# Shaping an antibody interface on a Pseudomonas TonB-dependent receptor

This site on a Pseudomonas TonB-dependent receptor poses a mixed chemical problem. A short helix and its neighbouring loops display hydrophobic side chains, exposed backbone and charges of both signs. An antibody must cover the greasy surface while finding partners for the polar groups it buries.

The target sequence, possibly just one domain of the receptor: MACDLDSHRDYAIDAGLLSNTLLDIGRINGCVIVFEPGLIVDKRSKSVRGRLTGYEAARQALDASGFELSRTANGTLKLLPNYIKIRNAKAETGV

The starting antibody Fv, with heavy-chain (VH) and light-chain (VL) domains: VH: QVQLVQSGAEVKKPGSSVKVSCEASGVNINREGFSWVRQAPGQGLEWMGGIIPLFGILNYAQKFQGRVTITADGLTSTVYMELSRLRSEDTAVYFCARNPGSGSSSYRGRDIWGQGTMVTVSA VL: DIQMTQSPSSLSASVGDRVTITCRASQSIWESLNWYQQKPGKAPSLLIFSADRLRSGVPSRFSGSGSGTDFTLTISSLQPEDFATYYCQQRDSAIYTFGQGTKVEIK

Predicted complex (target, then binder):
């Protein structure tokens, strides 16, 4: 099954463990979401609902979490920390 | 489409270990979450642990922490559960299961169960 | 681990009766609660996911309700094939704890 993040699909994923939500989004689109171990331990996902692309679905799952998405060369998704958000928090703490 | 086939029944001595296999067909196990669940004769279901191979996620119920090891081999499409330091109260049917999908969005996210493996621990 | 407590542990009922089984979580699990049916000698089978959503192919006499800590499985008109043990399971944490089960027996 080839990864397809650009087709619109109907999503109705309830809020829950982020790892399960990302696993479901990957499965639905034939994709693998790649992330560093431990980044999403015990993180909760918001619900993912609507007619969305796979990319939009992953972004909705990650809303306000401080993670960014990127595509890999193989067409999979990778989670990255939001450097802008991390930088702002560190600057406030350092004062 | 997805099938889980477990290894055969085992009789074990107290203090030994058992390793039960669960071979998956019709699925890429790296895209799935799996659970091991046991049921002693006449008793309820007991969740032991789970694995999401892609994410390197392993979780064990507190009761089994330190005695259970769950692994997956993507080349053979097989998930394993090993339980050490066996006692007579570990006599049970051990099930592997593919975890169901979240919510109603997955048309193929239903639970799939292996046939169960009877493990008998007796002197 | 989140603890799940079912009530009652067993019940006897006649065909056609309304049956209610409850499940209580030791902390809020939102709607992350599944119900399973198990018949003797068989693996369990999912009936209801996300507290109130019926799996495809499950008869409409089964329904679920609840959120937070208190959940109910209802069989509106018990049939002979509903003679089984029922389990709740939380899926809010990654340690997917079952309730102890409720055995439903036909009088």

Numbering is sequential along each chain. All structures and binding outcomes here are computational estimates, and none has been measured.

At the start, heavy-chain I52, L54 and F55 cover a hydrophobic patch formed by target L23, V32 and F35. Heavy-chain E32 pairs with target R27, while light-chain R53 and D92 pair with target D14 and R44, respectively. Each variant is built on, and compared with, the current lead, initially this design.

## 1. Light-chain S93L

Light-chain S93L leaves predicted affinity about the same. The serine grazes target L17, whereas the leucine rests against target D42, an acidic residue that offers little hydrophobic reward. Heavy-chain S102 also loses its side-chain hydrogen bond to target D24. The swap is not kept.

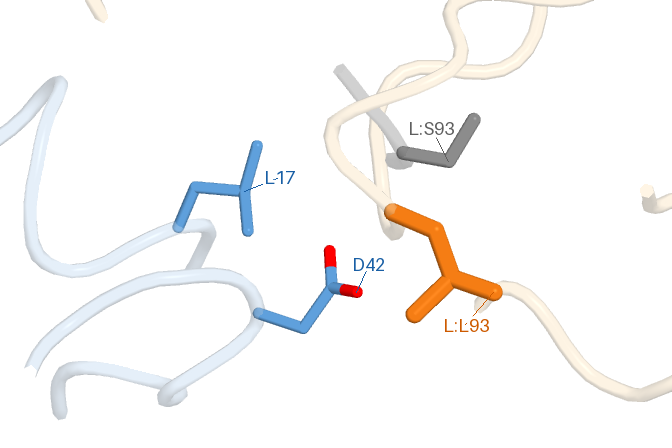
Light-chain S93L near target L17 and D42, with the old side chain gray, the new one orange and target residues blue. Throughout, dashed lines are the polar contacts of just the one model drawn; the text goes by what most predictions agree on, which may be fewer bonds.

## 2. Light-chain R53P

Light-chain R53P is predicted to weaken binding and is dropped. The arginine forms a salt bridge with target D14, though close to the like-charged target R49. The proline variant cannot be placed reliably, so its contacts are unknown. Proline removes the charge and constrains the backbone, and either could matter.

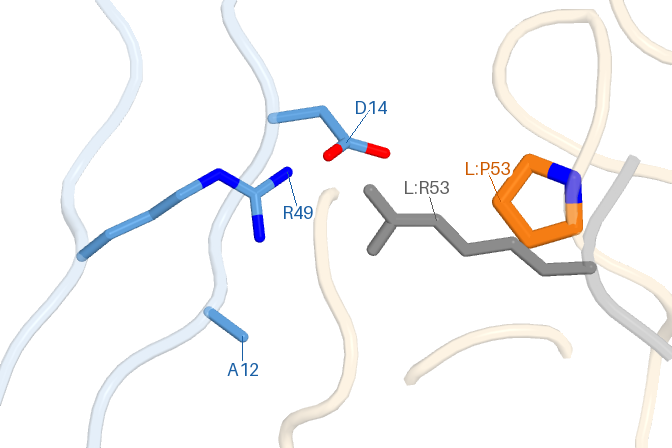
Light-chain R53P with target A12, D14 and R49.

## 3. Heavy-chain G101T

Heavy-chain G101T scores below the current lead and is discarded. The glycine lies lightly against target D24 and R27, and the threonine variant yields no dependable bound structure. A branched side chain may crowd the helix or disfavor a loop shape that glycine allows.

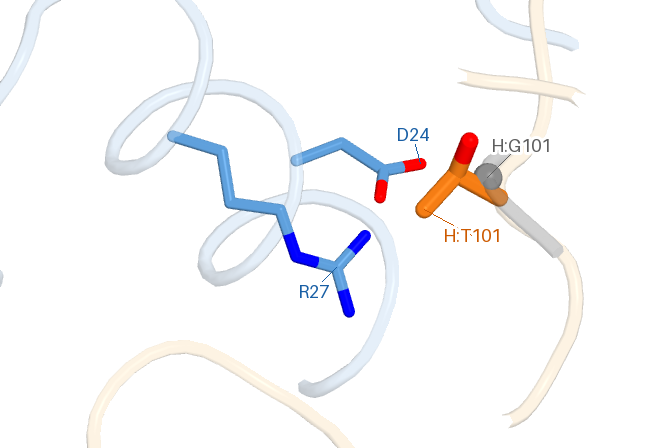
Heavy-chain G101T with target D24 and R27.

## 4. Heavy-chain S102R + G103Y

With heavy-chain S102R + G103Y, predicted affinity holds steady. S102 hydrogen-bonds to target D24 through both side chain and backbone. Arginine keeps the backbone bond, forms a salt bridge with D24, and hydrogen-bonds to target T21 and the backbone of D14 and A15. At position 103, glycine skims target A12 and D14, while tyrosine lies against D24, R27 and I28.

The cost of burying charge, or the new proximity of heavy-chain R98 to target R27, may offset these additions. Neither swap is kept.

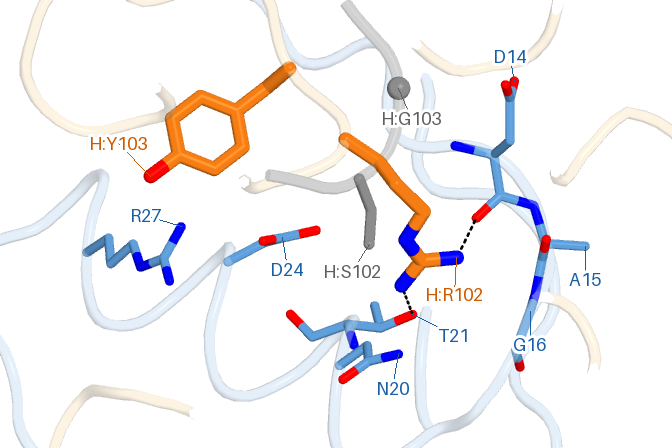
Heavy-chain S102R + G103Y with target D14, A15, T21, D24 and R27.

## 5. Heavy-chain I57M + S102N

Heavy-chain I57M + S102N is predicted to strengthen binding. Isoleucine only brushes target S19, whereas the flexible methionine reaches target V41. Asparagine gives up serine's side-chain bond to target D24 but keeps the backbone one. It adds hydrogen bonds to target T21 and the L17 backbone, and pairs main chains with target D14.

A neutral amide can both donate and accept hydrogen bonds, which plausibly suits this polar recess. The swaps come together, so neither earns the credit alone. Both enter the current lead.

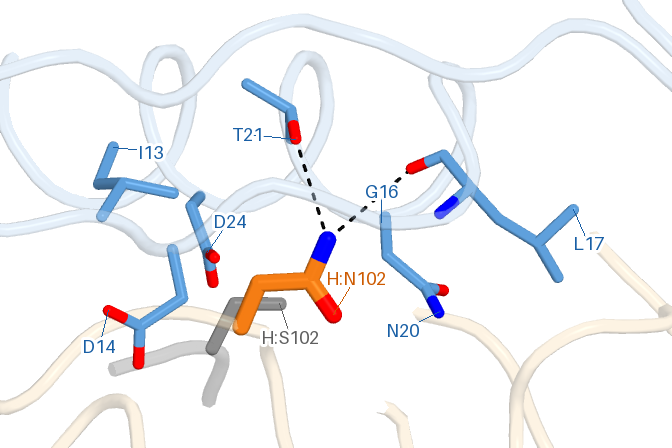
Heavy-chain S102N with target D14, L17, T21 and D24.

## 6. Heavy-chain N28S + Y107N

Heavy-chain N28S + Y107N is predicted to be harmless but brings no gain. Neither position keeps in contact with the target before or after, which probably explains why even losing an aromatic ring matters little. The current lead stands.

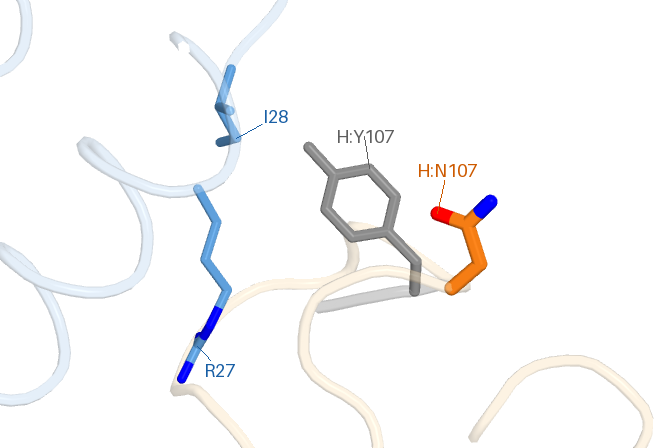
Heavy-chain Y107N with target R27 and I28.

## 7. Heavy-chain R31F

Predicted affinity rises with heavy-chain R31F. In the current lead, the arginine hydrogen-bonds to the backbone of target G30 and touches G30 and V32. Phenylalanine instead lies across target G26, R27, G30 and C31, at the end of the helix.

Glycines leave the backbone exposed, offering a surface that a flat ring can cover closely. Removing a positive charge near target R27 may also help. The swap is carried forward.

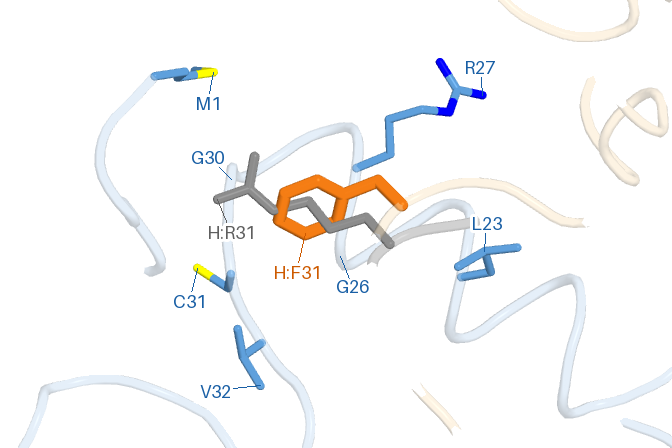
Heavy-chain R31F with target G26, R27, G30, C31 and V32.

## 8. Heavy-chain G33T

Heavy-chain G33T is predicted to be harmful. Glycine just reaches target L23, and threonine makes only glancing contact with L23 and N20. Although heavy-chain F31 gains target V32, heavy-chain F55 loses target L22 and L23, and heavy-chain M57 loses target I40. The added bulk seems to unsettle its neighbours' packing, and glycine stays.

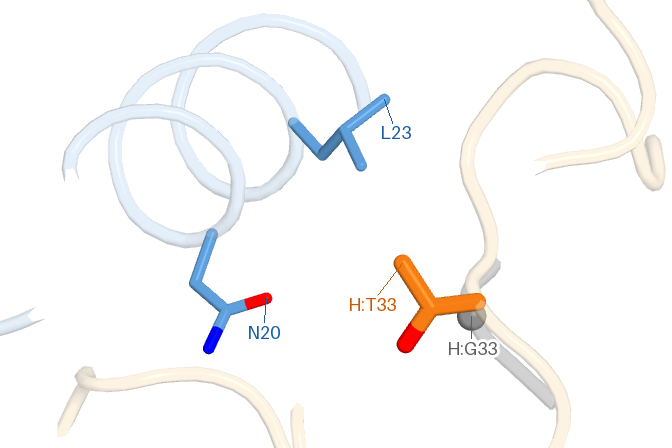
Heavy-chain G33T with target N20 and L23.

## 9. Heavy-chain F31G + F55Y

Predicted affinity falls with heavy-chain F31G + F55Y. Glycine gives up the ring's contacts with target G26, R27, G30 and C31, leaving only a faint touch on L23. At position 55, phenylalanine covers target S19, L22, L23 and F35. Tyrosine keeps F35, reaches P37 and hydrogen-bonds to the I33 backbone, but leaves the helix.

The new hydrogen bond apparently cannot repay the lost packing, though the blame cannot be divided between the swaps. Both are dropped.

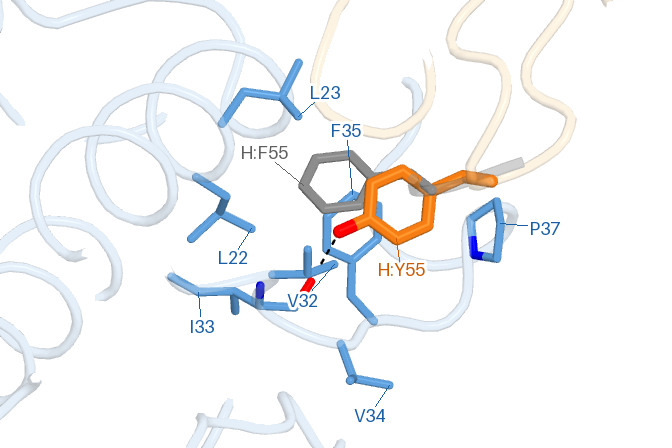
Heavy-chain F55Y with target L22, L23, I33, F35 and P37.

## 10. Light-chain R53N

Light-chain R53N scores level with the current lead and is not adopted. Asparagine makes no lasting contact, removing both the salt bridge to target D14 and the repulsion from target R49. Heavy-chain R108 takes over the pairing with D14, while heavy-chain N102 loses its bonds to target L17 and T21.

Arginine thus appears dispensable here, suggesting that proline's earlier penalty involves the backbone rather than charge alone.

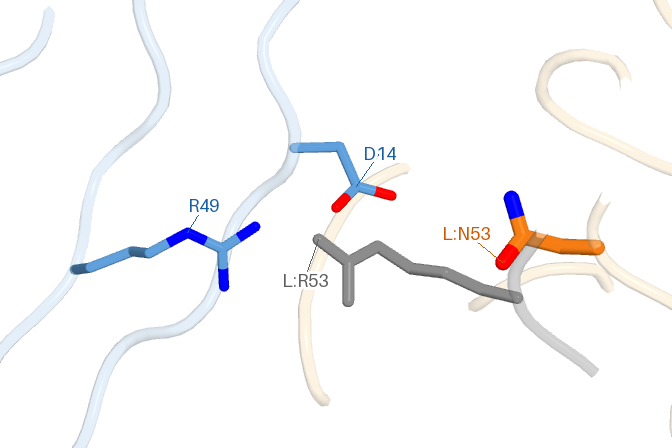
Light-chain R53N with target D14 and R49.

## 11. Light-chain S32D

Light-chain S32D is predicted to be helpful. Serine sits loosely beside target A15, G16 and R44, whereas aspartate forms a salt bridge with R44. Light-chain W30 and E31 also engage this arginine, so the carboxylate probably reinforces an already complementary aromatic and acidic patch. This variant becomes the current lead.

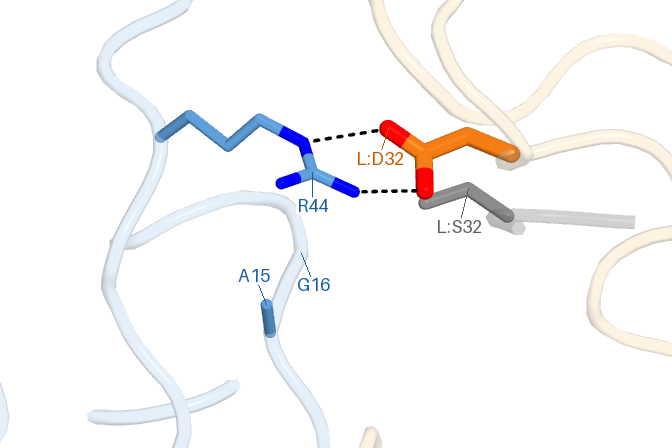
Light-chain S32D with target A15, G16 and R44.

## 12. Heavy-chain R108K + light-chain D92P

Heavy-chain R108K + light-chain D92P makes no appreciable difference to predicted binding. The arginine has no stable contact in the current lead, while lysine forms a salt bridge with target D14. Light-chain D92 by now only skirts target L17, D42 and R44, and proline stays loosely near L17 and D42.

Light-chain E31 and D32, however, lose their salt bridges to target R44. Gains and losses may cancel, and the pair is set aside.

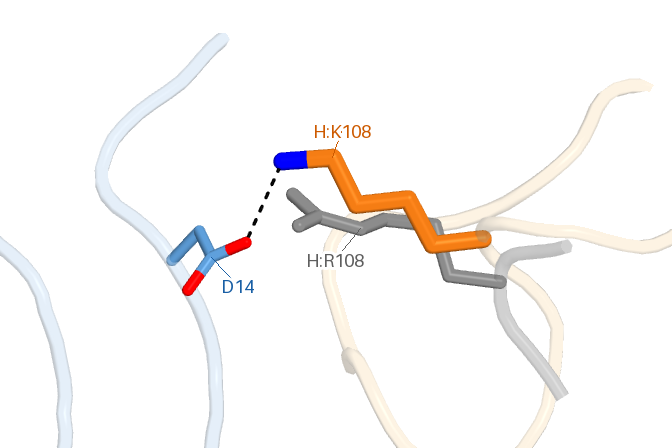
Heavy-chain R108K with target D14.

## 13. Heavy-chain G103Y

On its own, heavy-chain G103Y leaves predicted binding essentially unchanged. Glycine's backbone hydrogen bond to target D24 gives way to tyrosine packing against target I13, D24 and I28. There is evidently room for a ring, but the trade looks even, and glycine is retained.

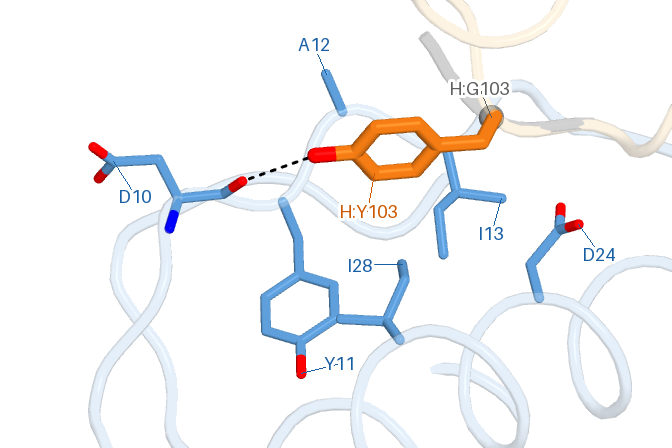
Heavy-chain G103Y with target I13, D24 and I28.

## 14. Heavy-chain S104R

Heavy-chain S104R is predicted to be neutral. Both residues pair main chains with target A12. Arginine adds a salt bridge to target D14 but approaches target R49, and light-chain E31 loses its bridge to target R44. The neighbouring positive charge may again limit what pairing with D14 can offer. Serine stays.

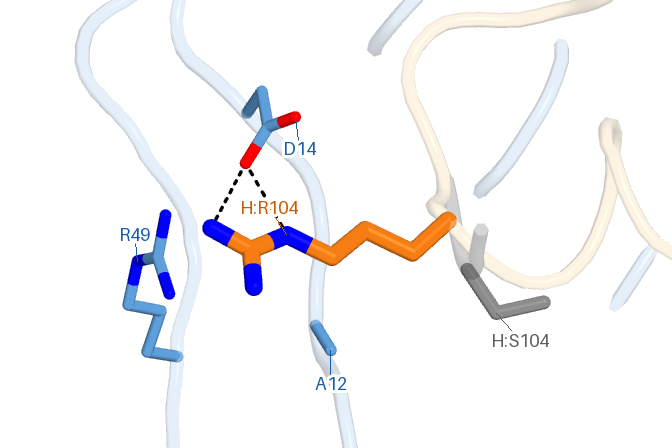
Heavy-chain S104R with target A12, D14 and R49.

## 15. Heavy-chain F31I + G103A

Heavy-chain F31I + G103A scores far below the current lead and is rejected. Of the surface that phenylalanine covers, isoleucine retains only target R27, and the backbone hydrogen bond to that residue disappears. Alanine loses glycine's bond to target D24 and touches A12, I13 and D24 only lightly.

Heavy-chain L54 also slips off target L23, and heavy-chain F55 shifts from target S19 and L22 toward V34. Since position 103 tolerates tyrosine, the lost ring is the likelier cause, though this pair cannot establish that.

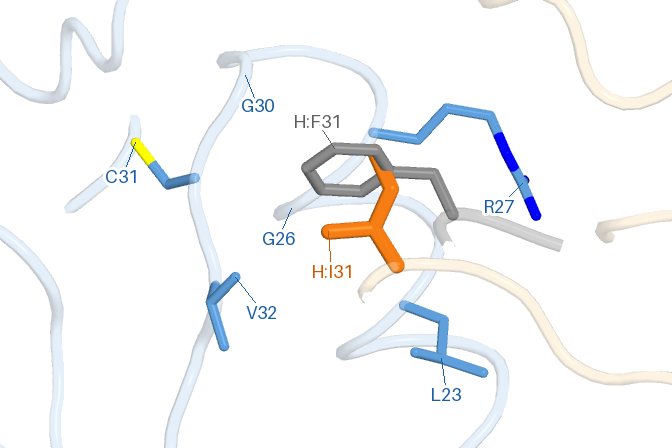
Heavy-chain F31I with target G26, R27, G30 and C31.

## 16. Heavy-chain F31M

Heavy-chain F31M alone is predicted to weaken binding sharply and is not kept. Methionine holds target G30 and C31 and reaches V32, but abandons G26 and R27. Again heavy-chain L54 loses target L23, heavy-chain F55 loses target S19 and L22, and heavy-chain R98 comes near the like-charged target R27.

Hydrophobicity alone seems insufficient. The flat, rigid ring probably helps seat the neighbouring loop as well as making its own contacts.

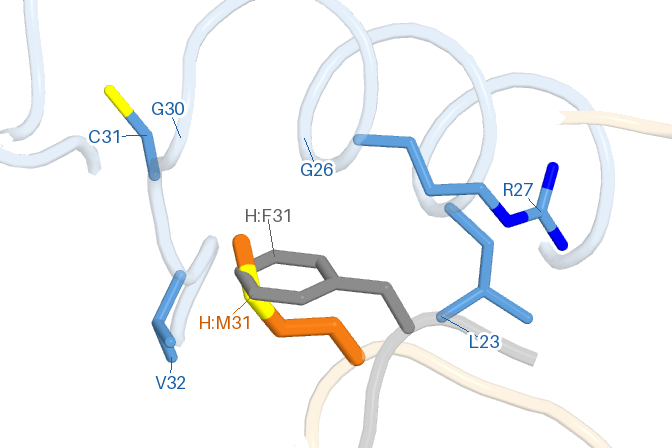
Heavy-chain F31M with target G26, R27, G30, C31 and V32.

## The resulting design

The best design is variant 11, which carries heavy-chain R31F + I57M + S102N and light-chain S32D. It is predicted to bind far more strongly than the start, with a confidently modelled interface.

Its sequence: VH: QVQLVQSGAEVKKPGSSVKVSCEASGVNINFEGFSWVRQAPGQGLEWMGGIIPLFGMLNYAQKFQGRVTITADGLTSTVYMELSRLRSEDTAVYFCARNPGNGSSSYRGRDIWGQGTMVTVSA VL: DIQMTQSPSSLSASVGDRVTITCRASQSIWEDLNWYQQKPGKAPSLLIFSADRLRSGVPSRFSGSGSGTDFTLTISSLQPEDFATYYCQQRDSAIYTFGQGTKVEIK

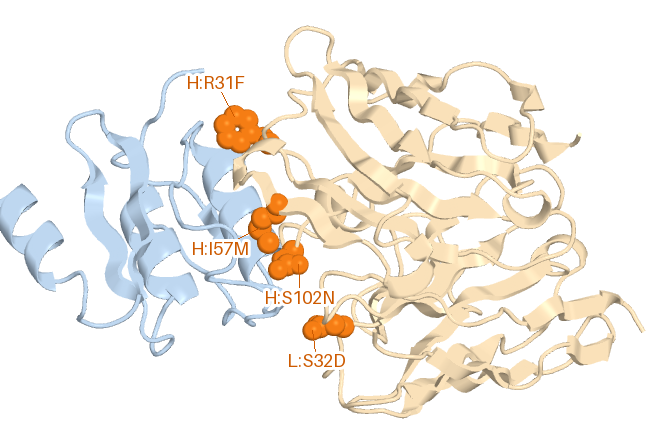
The whole final complex, with the target pale blue, the antibody pale orange and side chains that differ from the start as orange spheres.

## What this target wants from a binder

The predictions favor a flat aromatic at heavy-chain 31, over target G26, R27, G30 and C31. Beside it, hydrophobic heavy-chain I52, L54, F55 and M57 cover the patch around target L22, L23, V32 and F35, with M57 settling on S19 and F35.

In the polar regions, they favor asparagine at heavy-chain 102 among target D14, L17, T21 and D24, although its benefit is seen only together with M57. Acidic side chains suit the target's arginines, with heavy-chain E32 facing R27 and light-chain E31 and D32 facing R44.

They disfavor replacing the heavy-chain 31 ring, putting threonine in place of heavy-chain G33 or G101, and introducing proline at light-chain 53. Extra positive charge near target D14 brings no predicted gain in these variants, and added contacts seem worthwhile only when the surrounding interface stays seated.